Antibody variants against a ChrR-like cupin domain

The starting design is an antibody Fv that sits against strands and loops of its target, a ChrR-like cupin domain-containing protein from the Terrabacteria group, mainly through the second and third CDR loops of its heavy chain.

Target sequence: MAYRYILDLQQEATIQAKEVVSRLLHREGGVRTRIFAFDAGQELAAHSAAHPAILQVLSGQGRLTLGEAKPGTWVHMPAGLVHAIRAESPLTLLLISLPKE

Starting design: VH: QVQLVQSGAEVKKPGSSVKVSCKASGGNFDNYIYSWVRQAPGQGLEYLGYIASLVDVENYNEKFKGRVTITADKSTSTAYMELSSLRSEDTAVYYCARHLFVPVNDYPYENVWGQGTMVTVSS VL: DVVMTQSPLSLPVTLGQPASISCRSSQSLIYQGVFTEFNWFQQRPGQSPRRLIYKISNRDSGVPDRFSGSGSGTDFTLKISRVEAEDVGVYYCMQFNGSAYTFGQGTKLEIK

The predicted pose of the binder on its target:
């Protein structure tokens, strides 16, 4: 019913020592928005999703299977794309999971 | 200390469905991928699919063409596998297993298998 | 679709002698320029599978040092330097490429 308003995404997740923090921010119409906070050196292992997704780096430095990740990096990942993420510094990113096409 | 405890054996008729549970103890549920593997009598291991709750991902072996549904309930630390439209060739022991998705440490429990659930499909 | 092919499928061995099991993948397994996941599992009679070797050559916790893994690209090997009675069972290679797990057919190790 009501819109979801977040003035500053950086405030929605806090880097935790030796962890990857994930928080669901919004879910509507088959779209799910999560924020992730990685401590330096943390990673997500290789995986793939049956749905497309958009990844947006908010802060920090890292390495995607697809290339460098830094503030402003934006990636559309088609369904079935195998990918992994490694934080080289404290890293915050946004993941928007989209409905199947 | 780390265990995956599966629901008990089931006998099912062809065309029905079965849902097997896998309750995890130890570790943060979201840090793991939960996988389902089956083994027909006298046969090898066959992958069914996995769930990675941290990223809202389910992935399935195409062989099963939508007959398999894998879900999870974080509040009870339980993964589920449902297989529909059962056939006699689905008779097997069904295993859940988990491994680290967030590889923070090489902890001994990072790859753990459940005890298996025998599902028998017969008339 | 990766196919894992093991040989031999049956392996009778005399106690105290070495054993070797080969596994070949139909494709090279690559993740960010490095090999992704290749493991060896042991299944003793009547038991669930257990991991022996992860990432090609690393022994899991509690695995005796007589087990070793090696390989690269498409060819991988599990070796047992001195087979013991407790080693009886079926051995599987497995790969995970982020999308699917694929197991070899299994190698049944028996004491002769």
């Amino acid at each position: 019913m009501a819109y979801r308003y977040i003035l500053d995404l950086q405030q929605e997740a806090t880097i935790q020592a030796k962890e990857v923090v994930s928080r669901l921010l919004h879910r509507e119409g088959g779209v799910r928005t999560r924020i992730f906070a990685f401590d330096a050196g943390q990673e997500l292992a290789a995986h793939s999703a049956a749905h497309p997704a958009i990844l947006q780096v908010l802060s920090g430095q890292g390495r995607l299977t697809l290339g460098e990740a830094k503030p402003g990096t934006w990636v559309h990942m088609p369904a079935g794309l195998v990918h992994a993420i490694r934080a080289e510094s404290p890293l915050t990113l946004l993941l928007i999971s989209l409905p199947k096409e | 200390q780390v265990q995956l405890v599966q629901s008990g054996a089931e006998v099912k008729k062809p065309g029905s469905s079965v849902k097997v549970s896998c309750k995890a103890s130890g570790g943060n549920f979201d840090n793991y991928i939960y996988s389902w593997v089956r083994q027909a009598p006298g046969q090898g291991l066959e992958y069914l699919g996995y769930i990675a709750s941290l990223v809202d991902v389910e992935n399935y072996n195409e062989k099963f063409k939508g007959r398999v549904t894998i879900t999870a309930d974080k509040s009870t630390s339980t993964a589920y596998m449902e297989l529909s439209s059962l056939r006699s060739e689905d008779t097997a022991v069904y295993y859940c297993a988990r491994h680290l998705f967030v590889p923070v440490n090489d902890y001994p429990y990072e790859n753990v298998w459940g005890q298996g659930t025998m599902v028998t499909v017969s008339s | 679709d990766v196919v894992m092919t093991q040989s031999p499928l049956s392996l009778p061995v005399t106690l105290g002698q070495p054993a070797s099991i080969s596994c070949r993948s139909s494709q090279s397994l690559i993740y960010q320029g490095v090999f992704t996941e290749f493991n060896w599992f042991q299944q003793r009679p009547g038991q669930s599978p257990r991991r022996l070797i992860y990432k090609i050559s690393n022994r899991d916790s509690g695995v005796p040092d007589r087990f070793s893994g090696s390989g690269s690209g498409t060819d991988f090997t599990l070796k047992i330097s001195r087979v013991e009675a407790e080693d009886v069972g079926v051995y599987y290679c497995m790969q995970f490429n982020g999308s699917a797990y694929t197991f070899g057919q299994g190698t049944k190790l028996e004491i002769k």

All structures and binding changes here are computer predictions, with nothing measured in a laboratory. Antibody residues are marked HC (heavy chain) or LC (light chain), and unmarked residues belong to the target. Numbering runs sequentially along each chain and follows no antibody scheme.

In CDR-H3, HC F101 lies against L44, A45 and H47 and pairs its backbone with that of A45, while HC V102, HC P103 and HC V104 meet V20, E43 and Q42, respectively. CDR-H2 supplies nonpolar contacts with V20, F36 and A49 and salt bridges to R32 and R34. HC Y50, HC N59 and LC G98 all hydrogen-bond to the loop residue S48. This design is the current lead at the outset, and each variant is built on the lead and compared with it.

What happens with HC D56E, which lengthens the CDR-H2 acid paired with R32 and R34? Predicted affinity holds about level, so the aspartate stays. Glutamate keeps both salt bridges, reaches R27 as well and adds a backbone hydrogen bond to R32. Either acid seems to suit this arginine-rich patch.

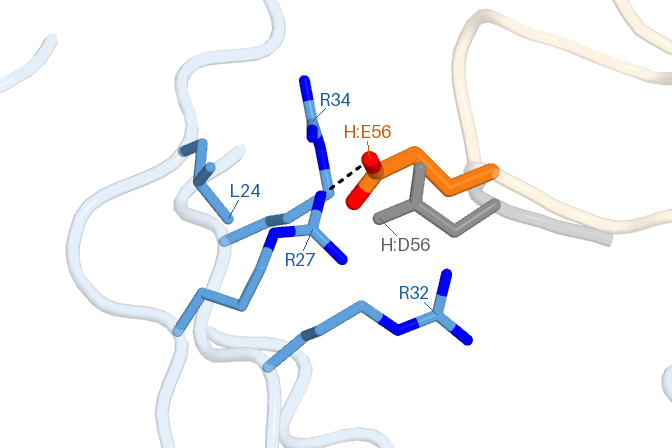
HC D56E is shown near L24, R27, R32 and R34, with the old side chain gray, the new one orange and target residues blue. In every panel, a dashed line is a polar contact in that particular model; the text follows the consensus of the predictions, so the two can differ.

Does LC I30V matter, at a CDR-L1 position with no stable contact to the target? The variant scores about the same as the current lead and is set aside. Valine makes no lasting contact either, so losing a methyl group probably goes unnoticed at the interface.

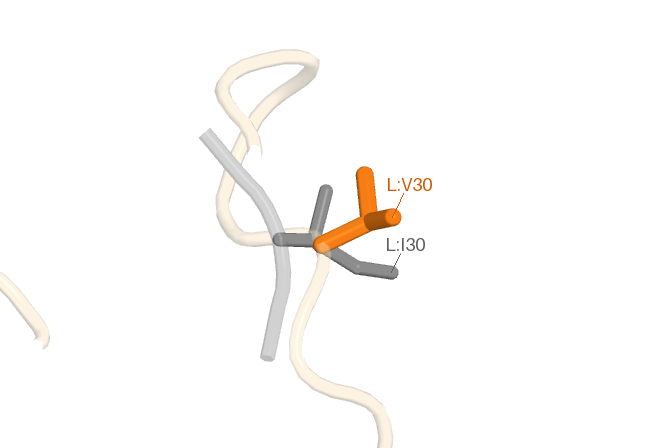
LC I30V is shown, with no target residue near enough to draw.

How does HC P103K fare, replacing the CDR-H3 proline that rests against E43? Predicted affinity rises, and this variant becomes the current lead. Lysine lies against E43 and A45 and forms a backbone-to-backbone hydrogen bond with E43, a strand residue. Proline has no amide hydrogen to donate, so the likely gain is a main chain that can pair with the target's strand.

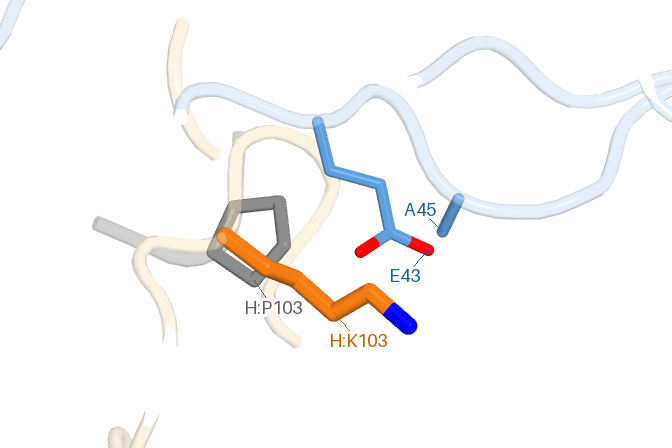
HC P103K appears beside E43 and A45.

What does HC V57W do, putting tryptophan where a CDR-H2 valine touches A49? It scores below the current lead, and valine is retained. The ring contacts H47, S48, A49, H51, A53, H83 and L95 and hydrogen-bonds to S97. Elsewhere, HC D56 gains a salt bridge to R27 and HC V102 reaches L44. These added contacts do not explain the loss, though fitting so large a ring among polar histidines may carry a cost.

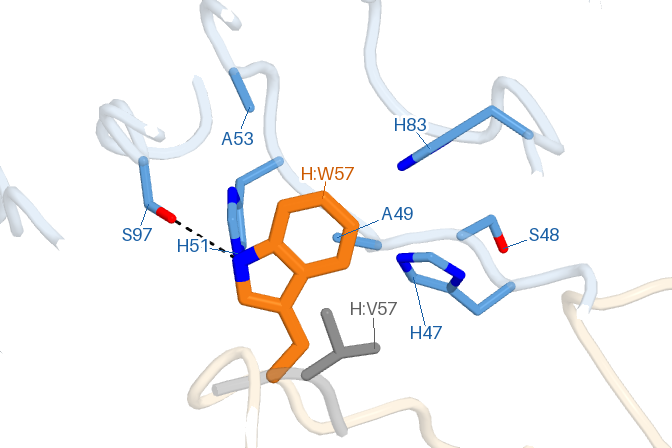
HC V57W is drawn with H47, S48, A49, H51, A53, H83 and S97.

And if HC V57W, again replacing the valine on A49, comes with LC S99R, at a CDR-L3 serine that only grazes S48 and V82? Predicted affinity falls relative to the current lead, so neither mutation is kept. Tryptophan occupies much the same site, now also hydrogen-bonding to H51, and the arginine rests on V82. HC V55 gains contact with L95, while HC D56 trades its salt bridge with R34 for one with R27. Since tryptophan lowers the score by itself, it is the probable cause here too.

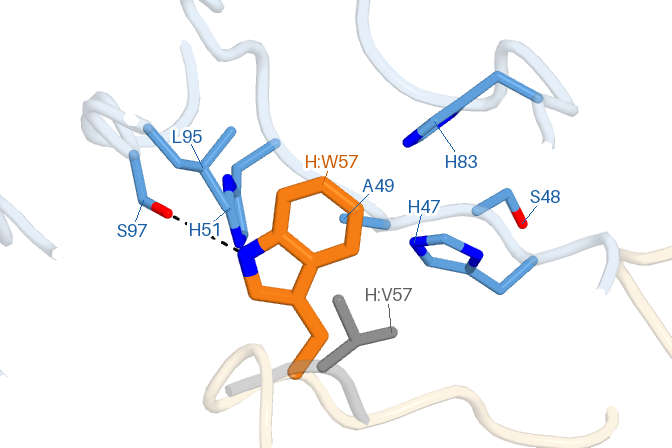
HC V57W is shown among H47, S48, A49, H51, H83, L95 and S97.

What comes of pairing HC A52I, at a CDR-H2 alanine with no steady partner, with HC V104S, at the CDR-H3 valine lying on Q42? The pair scores above the current lead, and both mutations are carried forward. Isoleucine reaches H47, whereas serine only brushes G41 and Q42. The larger nonpolar side chain may fill a gap beside the histidine ring, and serine may suit its polar surroundings better than valine. Neither is tested alone, so the credit cannot be assigned.

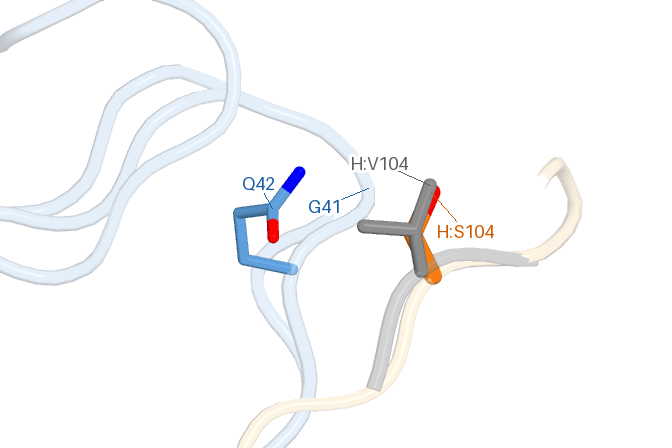
HC V104S sits next to G41 and Q42.

How does the design respond to HC S104Q, given that serine's faint contact with G41 and Q42? There is little change in predicted affinity, and serine remains. Glutamine lies against Q42 and hydrogen-bonds to it and to the backbone of K18. These bonds may only repay the cost of ordering a flexible side chain and taking it out of water.

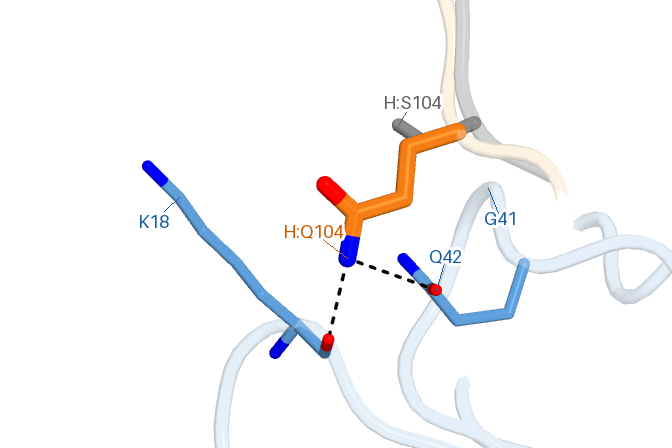
HC S104Q is pictured with K18, G41 and Q42.

What if HC K103G strips the side chain from the lysine that touches A45 and pairs its backbone with E43? The variant scores roughly level with the current lead, which keeps its lysine. Glycine loses the A45 contact but preserves the backbone hydrogen bond. This supports the idea that lysine's advantage over proline comes mostly from the main chain.

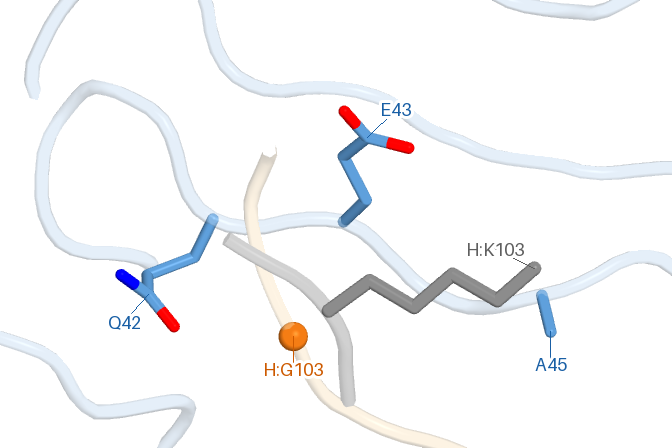
HC K103G is shown alongside Q42, E43 and A45.

What is the effect of HC Y107R, at a CDR-H3 tyrosine that hardly reaches K18? Predicted affinity goes up, and the arginine joins the current lead. It hydrogen-bonds to Q42 and to the backbone of K18, and HC K103 now forms a salt bridge with E43. Arginine's long reach and several hydrogen-bond donors probably let it link the target's loop and strand, which may also steady CDR-H3.

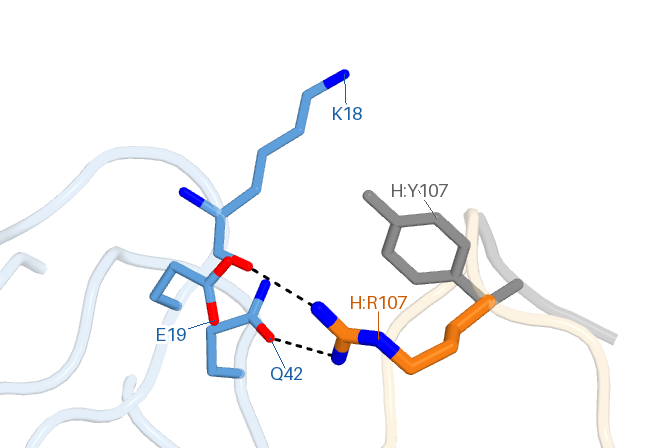
HC Y107R appears with K18, E19 and Q42.

Does it matter if HC N59Q extends the CDR-H2 asparagine that hydrogen-bonds to the backbone and side chain of S48? Predicted affinity is essentially unchanged, so asparagine stays. Glutamine makes the same bonds and also packs against S48. The amide group appears to serve at either length.

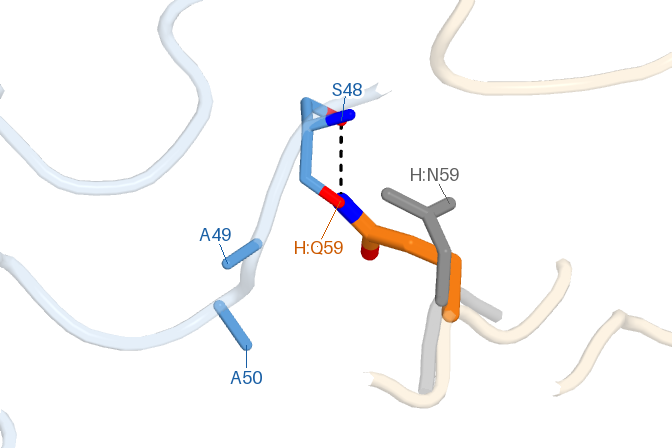
HC N59Q is drawn near S48, A49 and A50.

What about LC V34I, at the CDR-L1 valine resting on T65 and V82? It scores on a par with the current lead and is not adopted. Isoleucine touches the same residues, suggesting that valine already covers what this small loop surface offers.

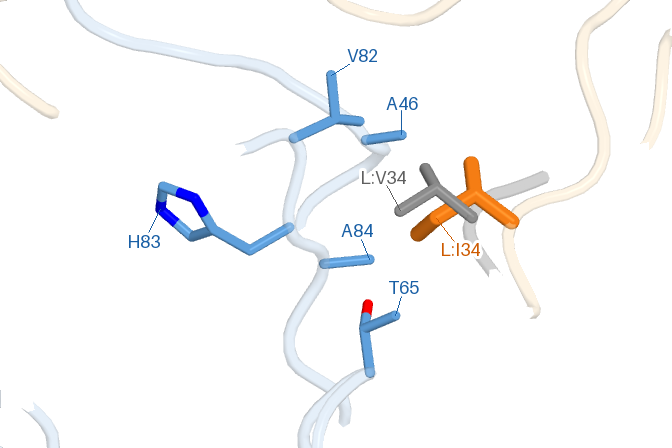
LC V34I is shown with A46, T65, V82, H83 and A84.

How does HC L54Q compare, replacing a CDR-H2 leucine that lies on V20 and hydrogen-bonds through its backbone to S22? The two score about alike, and leucine is kept. Glutamine retains that backbone bond and exchanges the nonpolar contact for hydrogen bonds to S22 and the backbone of V20. This strand offers both polar and nonpolar partners, so the exchange plausibly evens out.

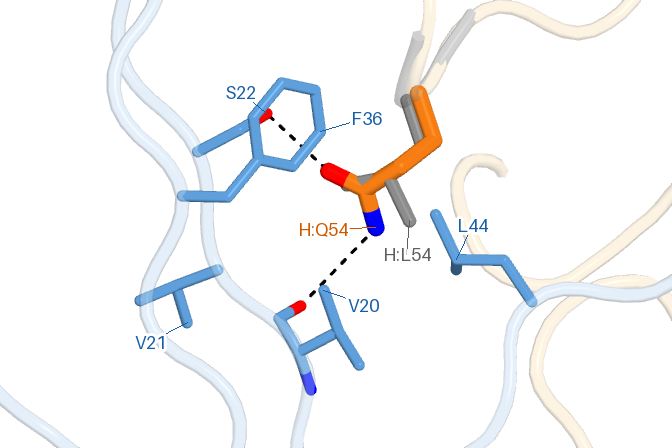
HC L54Q is pictured beside V20, V21, S22, F36 and L44.

What follows when HC K103P, replacing the lysine engaged with E43 and A45, is combined with LC V34I, at the valine on T65 and V82? Predicted affinity falls sharply, and the current lead stands. Proline still touches E43 but loses the backbone hydrogen bond, the salt bridge and the A45 contact, while isoleucine keeps valine's partners. HC R107 also loses its bond to Q42, although HC L54 gains contact with V21 and HC D56 with R32. Because LC V34I alone makes little difference, proline is the likely cause, presumably by breaking the strand pairing and unsettling the loop.

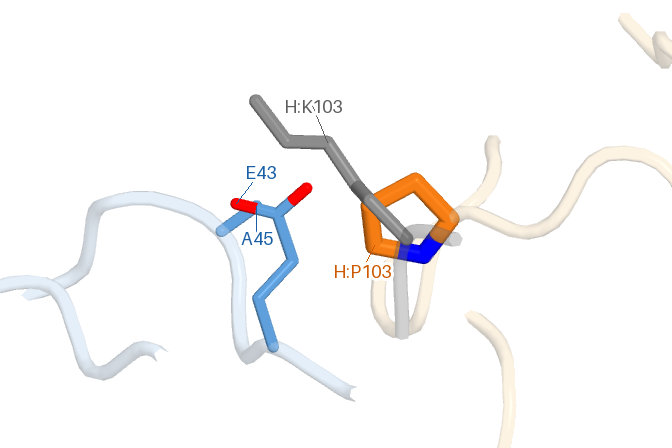
HC K103P is shown next to E43 and A45.

Does HC N31H change anything, at a CDR-H1 asparagine that just skims E19? Predicted affinity stays about where it is, and the mutation is left out. Histidine forms a hydrogen bond to E19, but at the rim of the interface such a bond may be worth little more than the bonds to water it replaces.

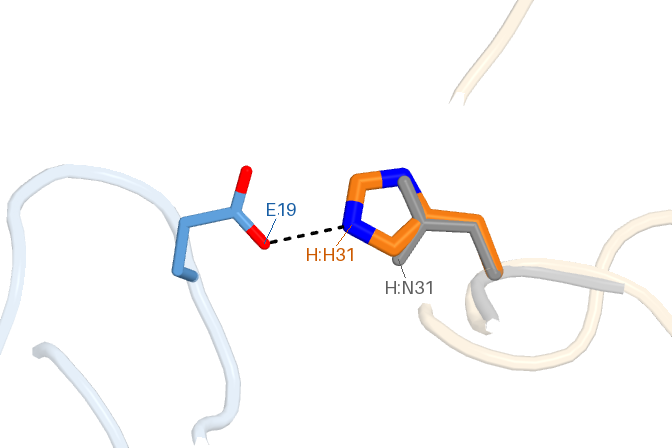
HC N31H is drawn with E19.

What results from HC D56H, at the aspartate salt-bridged to R34, together with HC S104Y, at the serine lightly touching G41 and Q42? This variant scores below the current lead, and both mutations are dropped. Histidine lies against R34 and hydrogen-bonds to it without the charge pairing, while tyrosine contacts K18, G41 and Q42. CDR-H3 loses the salt bridges from HC K103 to E43 and from HC D106 to K18, along with the bond from HC R107 to the K18 backbone. The missing charge, crowding by tyrosine or both could be responsible.

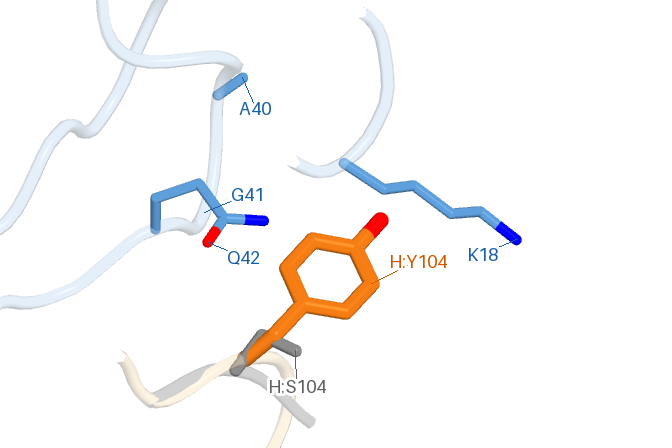
HC S104Y appears among K18, A40, G41 and Q42.

The best design overall carries HC A52I, HC P103K, HC V104S and HC Y107R. It scores far above the starting design, and its interface is predicted with confidence.

Final design: VH: QVQLVQSGAEVKKPGSSVKVSCKASGGNFDNYIYSWVRQAPGQGLEYLGYIISLVDVENYNEKFKGRVTITADKSTSTAYMELSSLRSEDTAVYYCARHLFVKSNDRPYENVWGQGTMVTVSS VL: DVVMTQSPLSLPVTLGQPASISCRSSQSLIYQGVFTEFNWFQQRPGQSPRRLIYKISNRDSGVPDRFSGSGSGTDFTLKISRVEAEDVGVYYCMQFNGSAYTFGQGTKLEIK

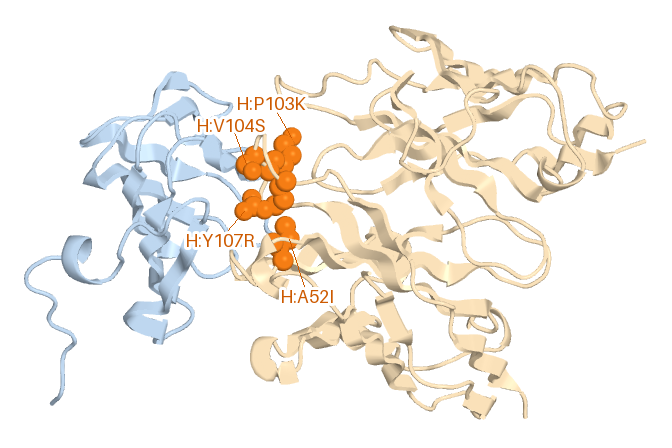
The whole final complex is shown with the target pale blue, the antibody pale orange and the side chains that differ from the start as orange spheres.

What, then, does this target want from a binder? The predictions favor a CDR-H3 that pairs its backbone with E43 and A45, with the aromatic HC F101 lying over L44, A45 and H47. HC position 103 needs a free backbone amide, which both lysine and glycine supply. Arginine at HC 107 is favored over tyrosine and links K18 with Q42, while the acidic HC D106 pairs with K18. Serine and glutamine serve about equally at HC 104.

In CDR-H2, the favored designs have an acid at HC 56 facing R34, an amide at HC 59 holding S48 alongside HC Y50 and LC G98, and modest nonpolar side chains against F36, H47 and A49. That includes isoleucine at HC 52, though its benefit is seen only together with HC V104S. HC 54 accepts leucine or glutamine, and LC 34 valine or isoleucine.

The predictions disfavor proline at HC 103, tryptophan at HC 57, and the combination of histidine at HC 56 with tyrosine at HC 104. Extra contacts alone are a poor guide, since several variants add them with no rise in predicted affinity.